# A nanobody against a Cupriavidus response regulator transcription factor

Target, a response regulator transcription factor from Cupriavidus: MPNPSTLVPLISVVEDDPGVRTALGGLIRSLRLPVALYATPRAFLQSAKLAATTCLIADIELPLMSGFALYASLLAAGYRMPVIFMTAAADDACREQAALLHAAALLEKPFLPSAMVGAIEHALAISPS

Starting nanobody, numbered sequentially along the chain: QVQLVESGGGLVQAGGSLRLSCAASGFTSDLWIVYWYRQAPGKEREWVAAILWIVGSTRYADSVKGRFTISRDNAKNTVYLQMNSLKPEDTAVYYCNVRDISYPRAGDNYWGQGTQVTVSA

Co-folded model of the target and the binder:
């Protein structure tokens, strides 16, 4: 089982929209947290930084593989970092799926920066050590 | 060609137990959630329990927590709903429902034919 980093938390972001991805990178760096940005689930899954990730932020609406499918695959592979999901529309089915995956948060776009900051703080507080 | 077949329903006295089965075939991946729903006469269909197939995590409606258990058998590609301490209010047609989570909004949604559970006082 991969262990979370004991030195510095790493936030990994999977988001295909370059504007959203860039904005999240800036927000997370403003919190003085390391961040790795990925345009696709495949890029994240193949990354050398996967095992060092202490919190995943993932858009649900990703091409070829949903954010739900990405996180379910990580759980099956034994990873346990918390996830924050983002979605264009949080309907009841979306909320039920996020709950079944025990997501730390589900944020509907557009969200206030403070909502993402609060979600990150919560996720890092529950991250396994 | 995904197919779902429920079985295991029947008549049981209050306080009794039943185990429902949902046998699934035709899936090409493990990225699906199996739900049990139920519908009593004259009522809307309501969610009962869910299991994420690939890891086995589960959730339950408040009305059944502690009495019902959803589980899976990978070898038989089958999901079970163990129903204990049954009450007359549990009387309904029980449906299994499968959602493919590979694609967020284009995921397929499959229903079985349903199996009747009748709980007598």
């Amino acid at each position: 089982m991969p262990n979370p980093s004991t030195l510095v938390p790493l936030i990994s972001v999977v988001e295909d929209d370059p504007g959203v991805r860039t904005a999240l990178g800036g927000l997370i760096r403003s919190l003085r947290l390391p961040v790795a940005l990925y345009a696709t689930p495949r890029a994240f899954l193949q990354s050398a930084k996967l095992a060092a990730t202490t919190c995943l932020i993932a858009d649900i609406e990703l091409p070829l593989m949903s954010g739900f499918a990405l996180y379910a695959s990580l759980l099956a592979a034994g990873y346990r970092m918390p996830v924050i999901f983002m979605t264009a529309a949080a309907d009841d089915a979306c909320r039920e799926q996020a709950a079944l995956l025990h997501a730390a948060a589900l944020l509907e776009k557009p969200f206030l920066p403070s909502a993402m900051v609060g979600a990150i703080e919560h996720a890092l507080a529950i991250s396994p050590s | 060609q995904v197919q779902l077949v429920e079985s295991g329903g029947g008549l049981v006295q209050a306080g009794g137990s039943l185990r429902l089965s949902c046998a699934a075939s035709g899936f090409t991946s493990d990225l699906w959630i199996v739900y049990w729903y139920r519908q009593a006469p004259g009522k809307e269909r309501e969610w009962v329990a869910a299991i994420l197939w690939i890891v086995g995590s589960t959730r339950y409606a408040d009305s059944v927590k502690g009495r019902f258990t959803i589980s899976r058998d990978n070898a038989k590609n089958t999901v079970y709903l163990q129903m204990n301490s049954l009450k007359p209010e549990d009387t309904a047609v029980y449906y299994c429902n499968v959602r493919d989570i590979s694609y967020p909004r284009a995921g397929d949604n499959y229903w079985g034919q349903g199996t009747q559970v009748t709980v007598s006082a």

All structures here are computed, and every statement about binding is a prediction drawn from them rather than a measurement.

## CDR2 and the target's Leu100

Predicted affinity after I51F/S57A/R59M stands far below that of the starting design. Originally, the binder's Ser57 hydrogen-bonds to the backbone of target Leu100, Arg59 rests on target Ala99 and Leu100, and Ile51 only grazes Leu100. Alanine cannot make that side-chain bond, but the mutant has no reliable modelled pose, so the cause is open.

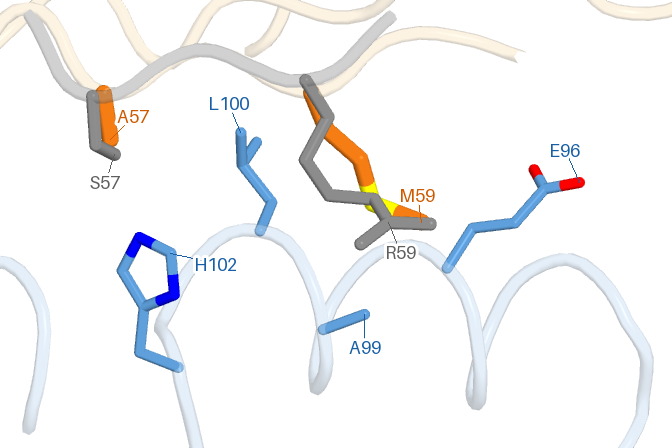
R59M and S57A near target Glu96, Ala99, Leu100 and His102, with old side chains gray, new ones orange and target residues blue. Only one of the repeated predictions is pictured each time, with dashes for its possible hydrogen bonds; some don't hold up in repeat predictions, and the text doesn't count them.

## CDR1 and CDR3 around the target's Met65

With L31F included, the binder is predicted to outbind the starting design. In CDR1, Leu31 only skims the target's helical Ala69, Ala72 and Ser73, whereas Phe31 lies against all three and reaches Met65. Small side chains leave a shallow surface that a broad ring probably covers better. Although the binder's Pro104 loses contact with target Ile60, this becomes the best design so far.

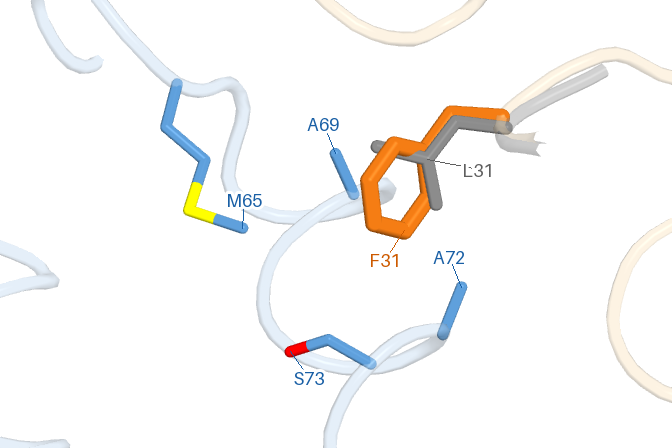
L31F with target Met65, Ala69, Ala72 and Ser73.

In the computational screen, I33T/S102L/Y103H is predicted to strengthen binding further. The binder's Ile33 lay against target Gln97 and Leu100; Thr33 keeps the Leu100 contact and hydrogen-bonds to Gln97. In CDR3, Leu102 retains serine's backbone bond to target Ser66 and adds nonpolar contact with Met65, while His103 takes over tyrosine's place on target Leu64. Nearby, the binder's Ile101 gains target Gln97, and Pro104 trades Glu61 for Phe68. The credit cannot be divided, and all three changes are carried forward.

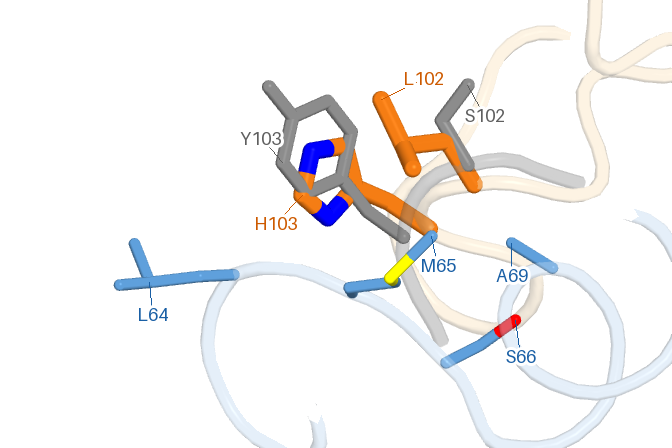
S102L and Y103H with target Leu64, Met65, Ser66 and Ala69.

## The target's Ala93 to Gln97 and the base of CDR3

Modelled affinity after Y35W/R59Q/R99T falls below that of the best design so far. In that design, the binder's Tyr35 hydrogen-bonds to target Gln97, and Arg59 forms a salt bridge with target Glu96. Trp35 instead leans on Glu96, and neutral Gln59 keeps only the contacts with target Ala99 and Leu100. Thr99 gives up arginine's faint touch on target Ala93. Losing two polar links plausibly explains the decline.

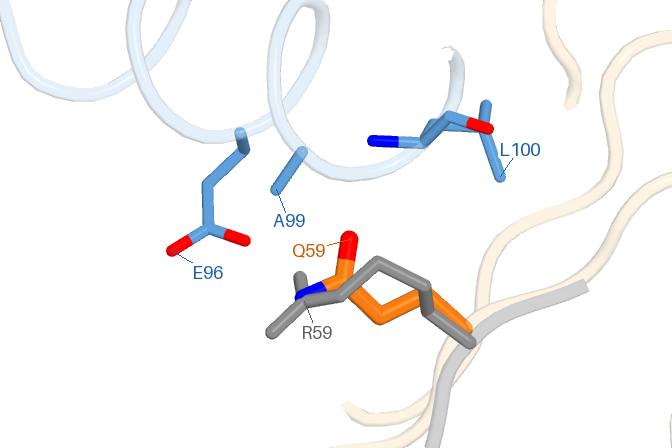
R59Q with target Glu96, Ala99 and Leu100.

As long as R99P is included, the binder is expected to underperform the best design so far by a wide margin, and it finds no dependable pose. The binder's Arg99 hardly meets target Ala93, so lost contact explains little. Proline restricts the backbone and removes its amide hydrogen, which may distort the base of CDR3.

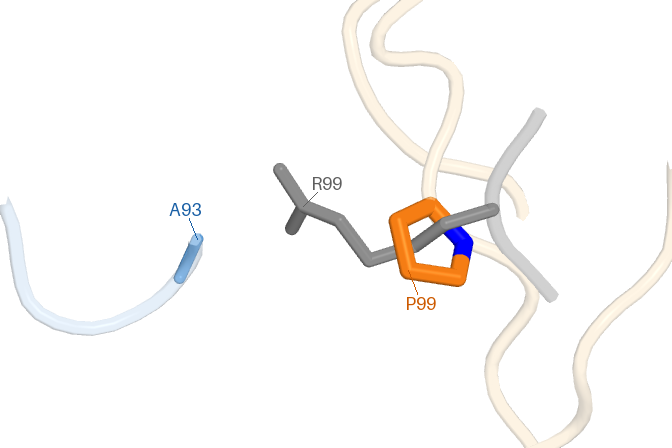
R99P laid onto the earlier design's pose, near target Ala93.

## CDR1 and CDR3 along the target's Leu64 to Ser73

The screen predicts that F31R/S57G/L102Y greatly weakens binding. The binder's Arg31 makes no lasting contact where phenylalanine covered four target residues, suggesting that a flexible, charged chain suits this patch poorly. Gly57 loses the bond to the target's Leu100 backbone. Tyr102 preserves leucine's contacts and adds target Ala69. Despite a few gains elsewhere, the binder's Thr33 and Leu52 also leave target Leu100, and Ile101 leaves Phe68.

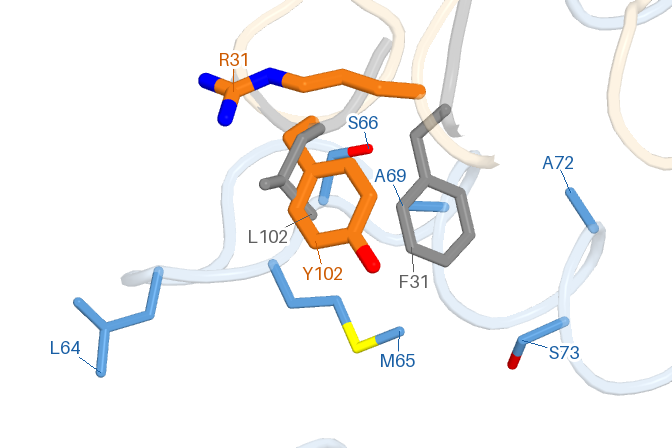
L102Y and F31R with target Leu64, Met65, Ser66, Ala69, Ala72 and Ser73.

Computed affinity after T33I/A50L/L102I stands far below that of the best design so far, with no trustworthy pose. Isoleucine at binder position 33 cannot make threonine's bond to target Gln97, though the starting design docked with it. Leu50 adds bulk where alanine already meets target Leu100, and Ile102 branches beside the backbone that bonded to target Ser66. Crowding is possible, but no single change can be blamed.

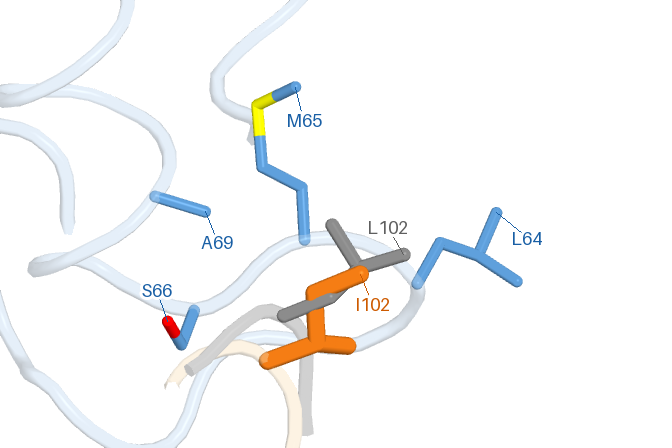
L102I with target Leu64, Met65, Ser66 and Ala69.

Carrying F31L/R99K/P104G, the binder is predicted to underperform the best design so far. Of phenylalanine's four target partners, Leu31 retains only Ala69. Gly104 merely brushes target Ser66, where proline sat against Ser66 and Phe68, and the binder's Ile101 loses target Gln97. Lys99 has no steady partner. Thinner packing in both loops is the likely cost.

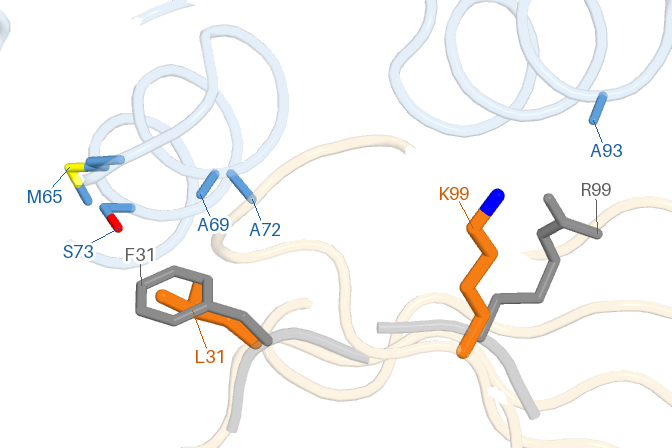
F31L and R99K with target Met65, Ala69, Ala72, Ser73 and Ala93.

On its own, R99K is predicted to leave binding about unchanged, and it is not adopted. Lysine keeps the binder's positive charge and loses only a marginal touch on target Ala93. This suggests that the previous decline came from positions 31 and 104, and that proline at 99 did more than remove a contact.

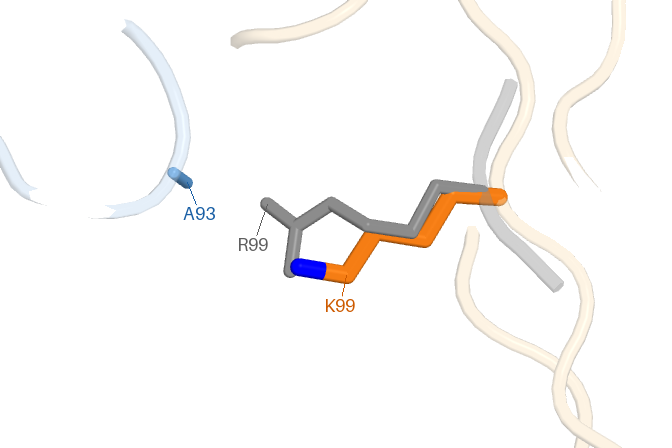
R99K near target Ala93.

Predicted affinity after H103S lies far below that of the best design so far. The binder's His103 covers target Leu64, as tyrosine did earlier, but Ser103 holds no stable contact. Neighbouring Pro104 also loses target Phe68. A ring here appears both to cover the leucine and to help seat the loop.

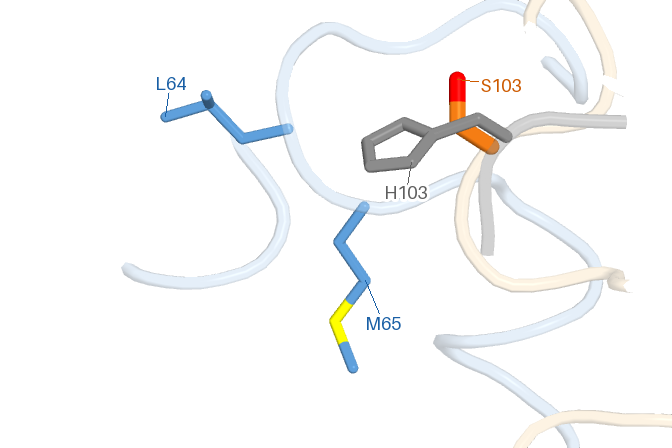
H103S with target Leu64 and Met65.

## CDR2 beside the target's Leu100 and Leu101

With L52F/S57N/L102A, the binder is expected to fall far short of the best design so far and cannot be placed with confidence. The binder's Leu52 fitted against target Leu100 and Leu101, where a ring may be too large. Asn57 alters the side chain that bonded to the Leu100 backbone, and Ala102 shortens the one that reached target Met65. Their separate effects are unknown.

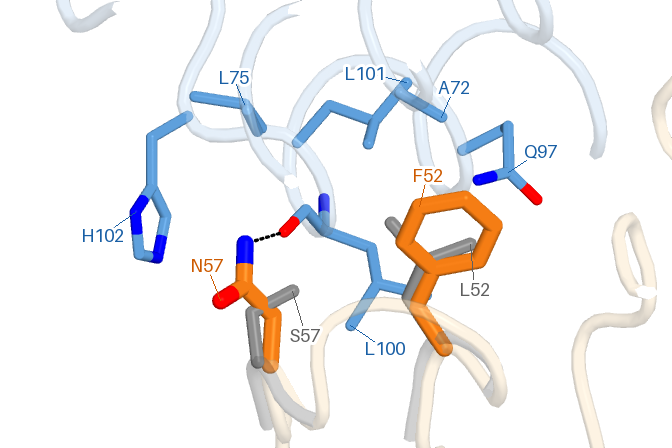
L52F and S57N with target Ala72, Leu75, Gln97, Leu100, Leu101 and His102.

In the screen, F31L/I51Y/L52I is predicted to weaken binding sharply, again without a reliable pose. The binder gives up its ring over target Ala69 and Ala72, enlarges position 51 and reshapes the side chain against target Leu100 and Leu101. Earlier designs docked with Leu31, so suspicion falls mainly on the CDR2 changes.

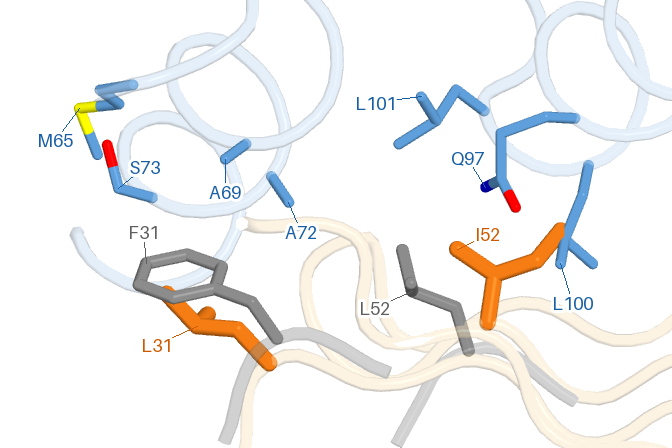
L52I and F31L laid onto the earlier design's pose, with target Met65, Ala69, Ala72, Ser73, Gln97, Leu100 and Leu101.

Modelled affinity after I51S stands far below that of the best design so far, and no convincing pose emerges. The binder's Ile51 scarcely reaches target Leu100, so contacts do not explain this. The position usually faces a nanobody's core and may brace CDR2, which would also fit the lost poses of mutants containing Phe51 or Tyr51.

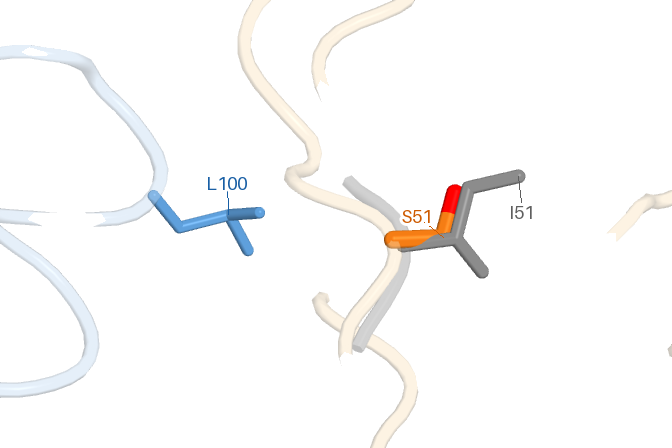
I51S laid onto the earlier design's pose, near target Leu100.

## CDR3 and the surface around the target's Phe68

As long as V55I/P104W/N109S is included, the binder is predicted to outbind the best design so far. Where Pro104 met target Ser66 and Phe68, Trp104 spans Ile60, Phe68, Ala93, Cys94 and Gln97, a largely nonpolar site suited to a big ring. The binder's Ile55 keeps valine's contacts with target Leu75 and Ala76, and position 109 has no steady contact before or after. The binder's Thr33 and Leu52 lose target Leu100. Tryptophan is the likeliest contributor, though it is not tested alone, and all three changes are kept.

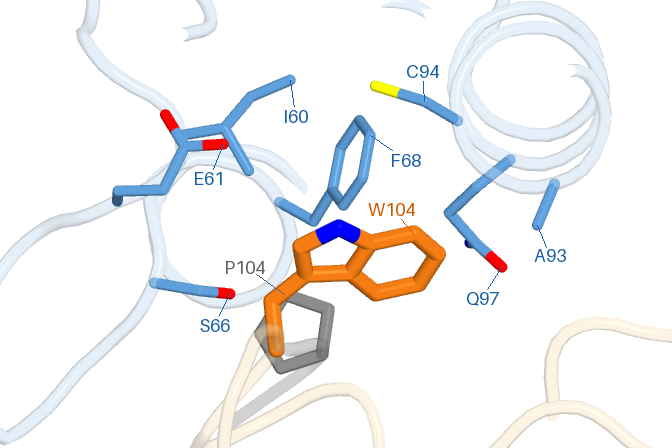
P104W with target Ile60, Glu61, Ser66, Phe68, Ala93, Cys94 and Gln97.

## The edges at the target's Leu100 and Ser66

The screen predicts that R59P weakens binding greatly. The binder's Arg59 lay across target Ala99 and Leu100; proline reaches only Leu100, and Ser57 loses its bond to that residue's backbone. The binder's Thr33 regains Leu100 and Tyr37 bonds to target Glu96, evidently without compensating. Proline may disturb the strand that positions Ser57.

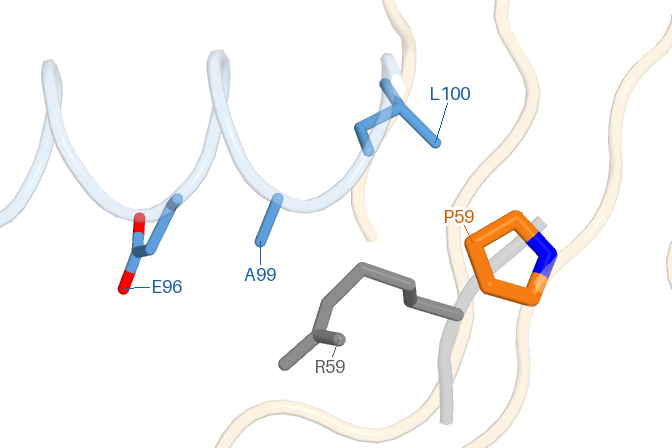
R59P with target Glu96, Ala99 and Leu100.

Computed affinity after A50H/R59K/L102N is far below that of the best design so far. The binder's His50 keeps alanine's contact with target Leu100 and adds a hydrogen bond to Glu96, but Lys59 loses target Ala99 and only grazes Leu100. Asn102 bonds to target Leu64 and Ser66 while giving up Met65, and the binder's His103 comes off Leu64. New hydrogen bonds, which must compete with water, apparently do not repay the lost packing.

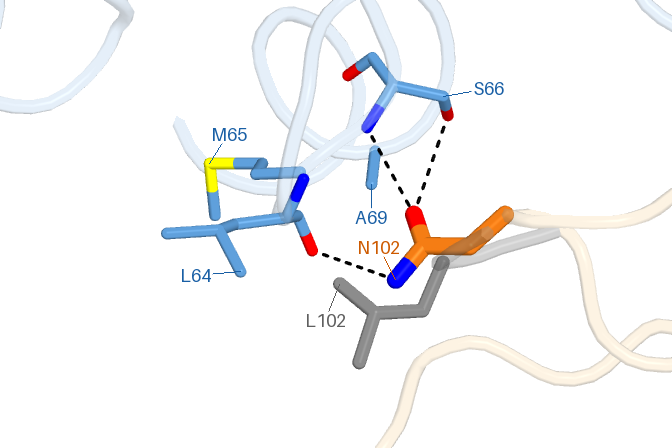
L102N with target Leu64, Met65, Ser66 and Ala69.

With S57E/T58F/L102A, the binder is expected to underperform the best design so far. The binder's Ser57 bonded to both the Leu100 backbone and His102 of the target; Glu57 holds only the histidine. Phe58, like threonine, hardly reaches Leu100. The binder's Ala102 keeps the backbone bond to target Ser66 but loses Met65. Elsewhere, the binder's Tyr35 bonds to target Gln97 and Leu52 replaces Ala50 against Leu100. The losses at 57 and 102 probably outweigh these gains.

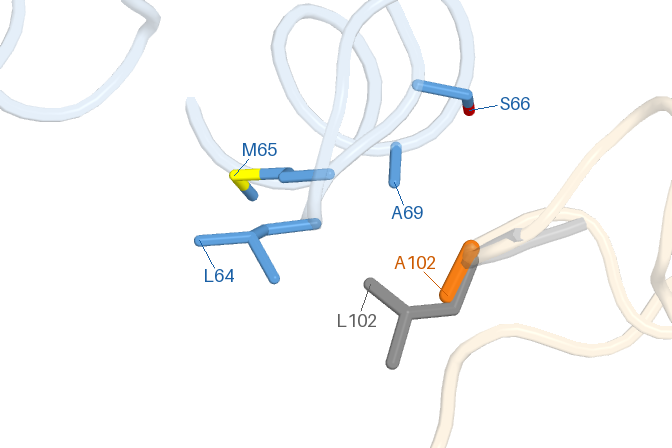
L102A with target Leu64, Met65, Ser66 and Ala69.

## What this target wants

The best design overall carries L31F/I33T/V55I/S102L/Y103H/P104W/N109S. It has a confidently modelled interface and is predicted to bind far better than the start.

Final sequence: QVQLVESGGGLVQAGGSLRLSCAASGFTSDFWTVYWYRQAPGKEREWVAAILWIIGSTRYADSVKGRFTISRDNAKNTVYLQMNSLKPEDTAVYYCNVRDILHWRAGDSYWGQGTQVTVSA

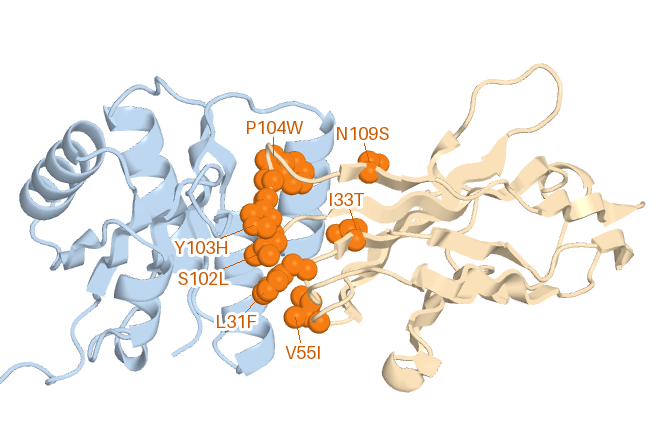
The whole final complex, with the target pale blue, the binder pale orange and side chains that differ from the start as orange spheres.

The predictions favor rings at three binder positions: Phe31 over the target's Ala69 to Ser73 patch, His103 on target Leu64, and Trp104 between target Ile60, Phe68 and Cys94. They also favor aliphatic side chains, with Leu102 on target Met65, Ile101 on Phe68, a small Ala50 on Leu100, Leu52 on Leu101, and Ile54 and Ile55 around Ala76.

Polar links surround this packing. The binder's Thr33 bonds to target Gln97, Ser57 to the Leu100 backbone and His102, and the CDR3 backbone to Ser66. The binder's Arg105 pairs with target Glu61, while Arg59 lays its long chain over Ala99 and Leu100. Several of these preferences rest on grouped changes, and Ile54, Ile101 and Arg105 are never varied.

The predictions argue against proline at binder positions 59 or 99, serine at 103, and replacing Ile51 despite its slight contact. Less directly, they discourage giving up Ser57 or trading nonpolar packing for extra hydrogen bonds.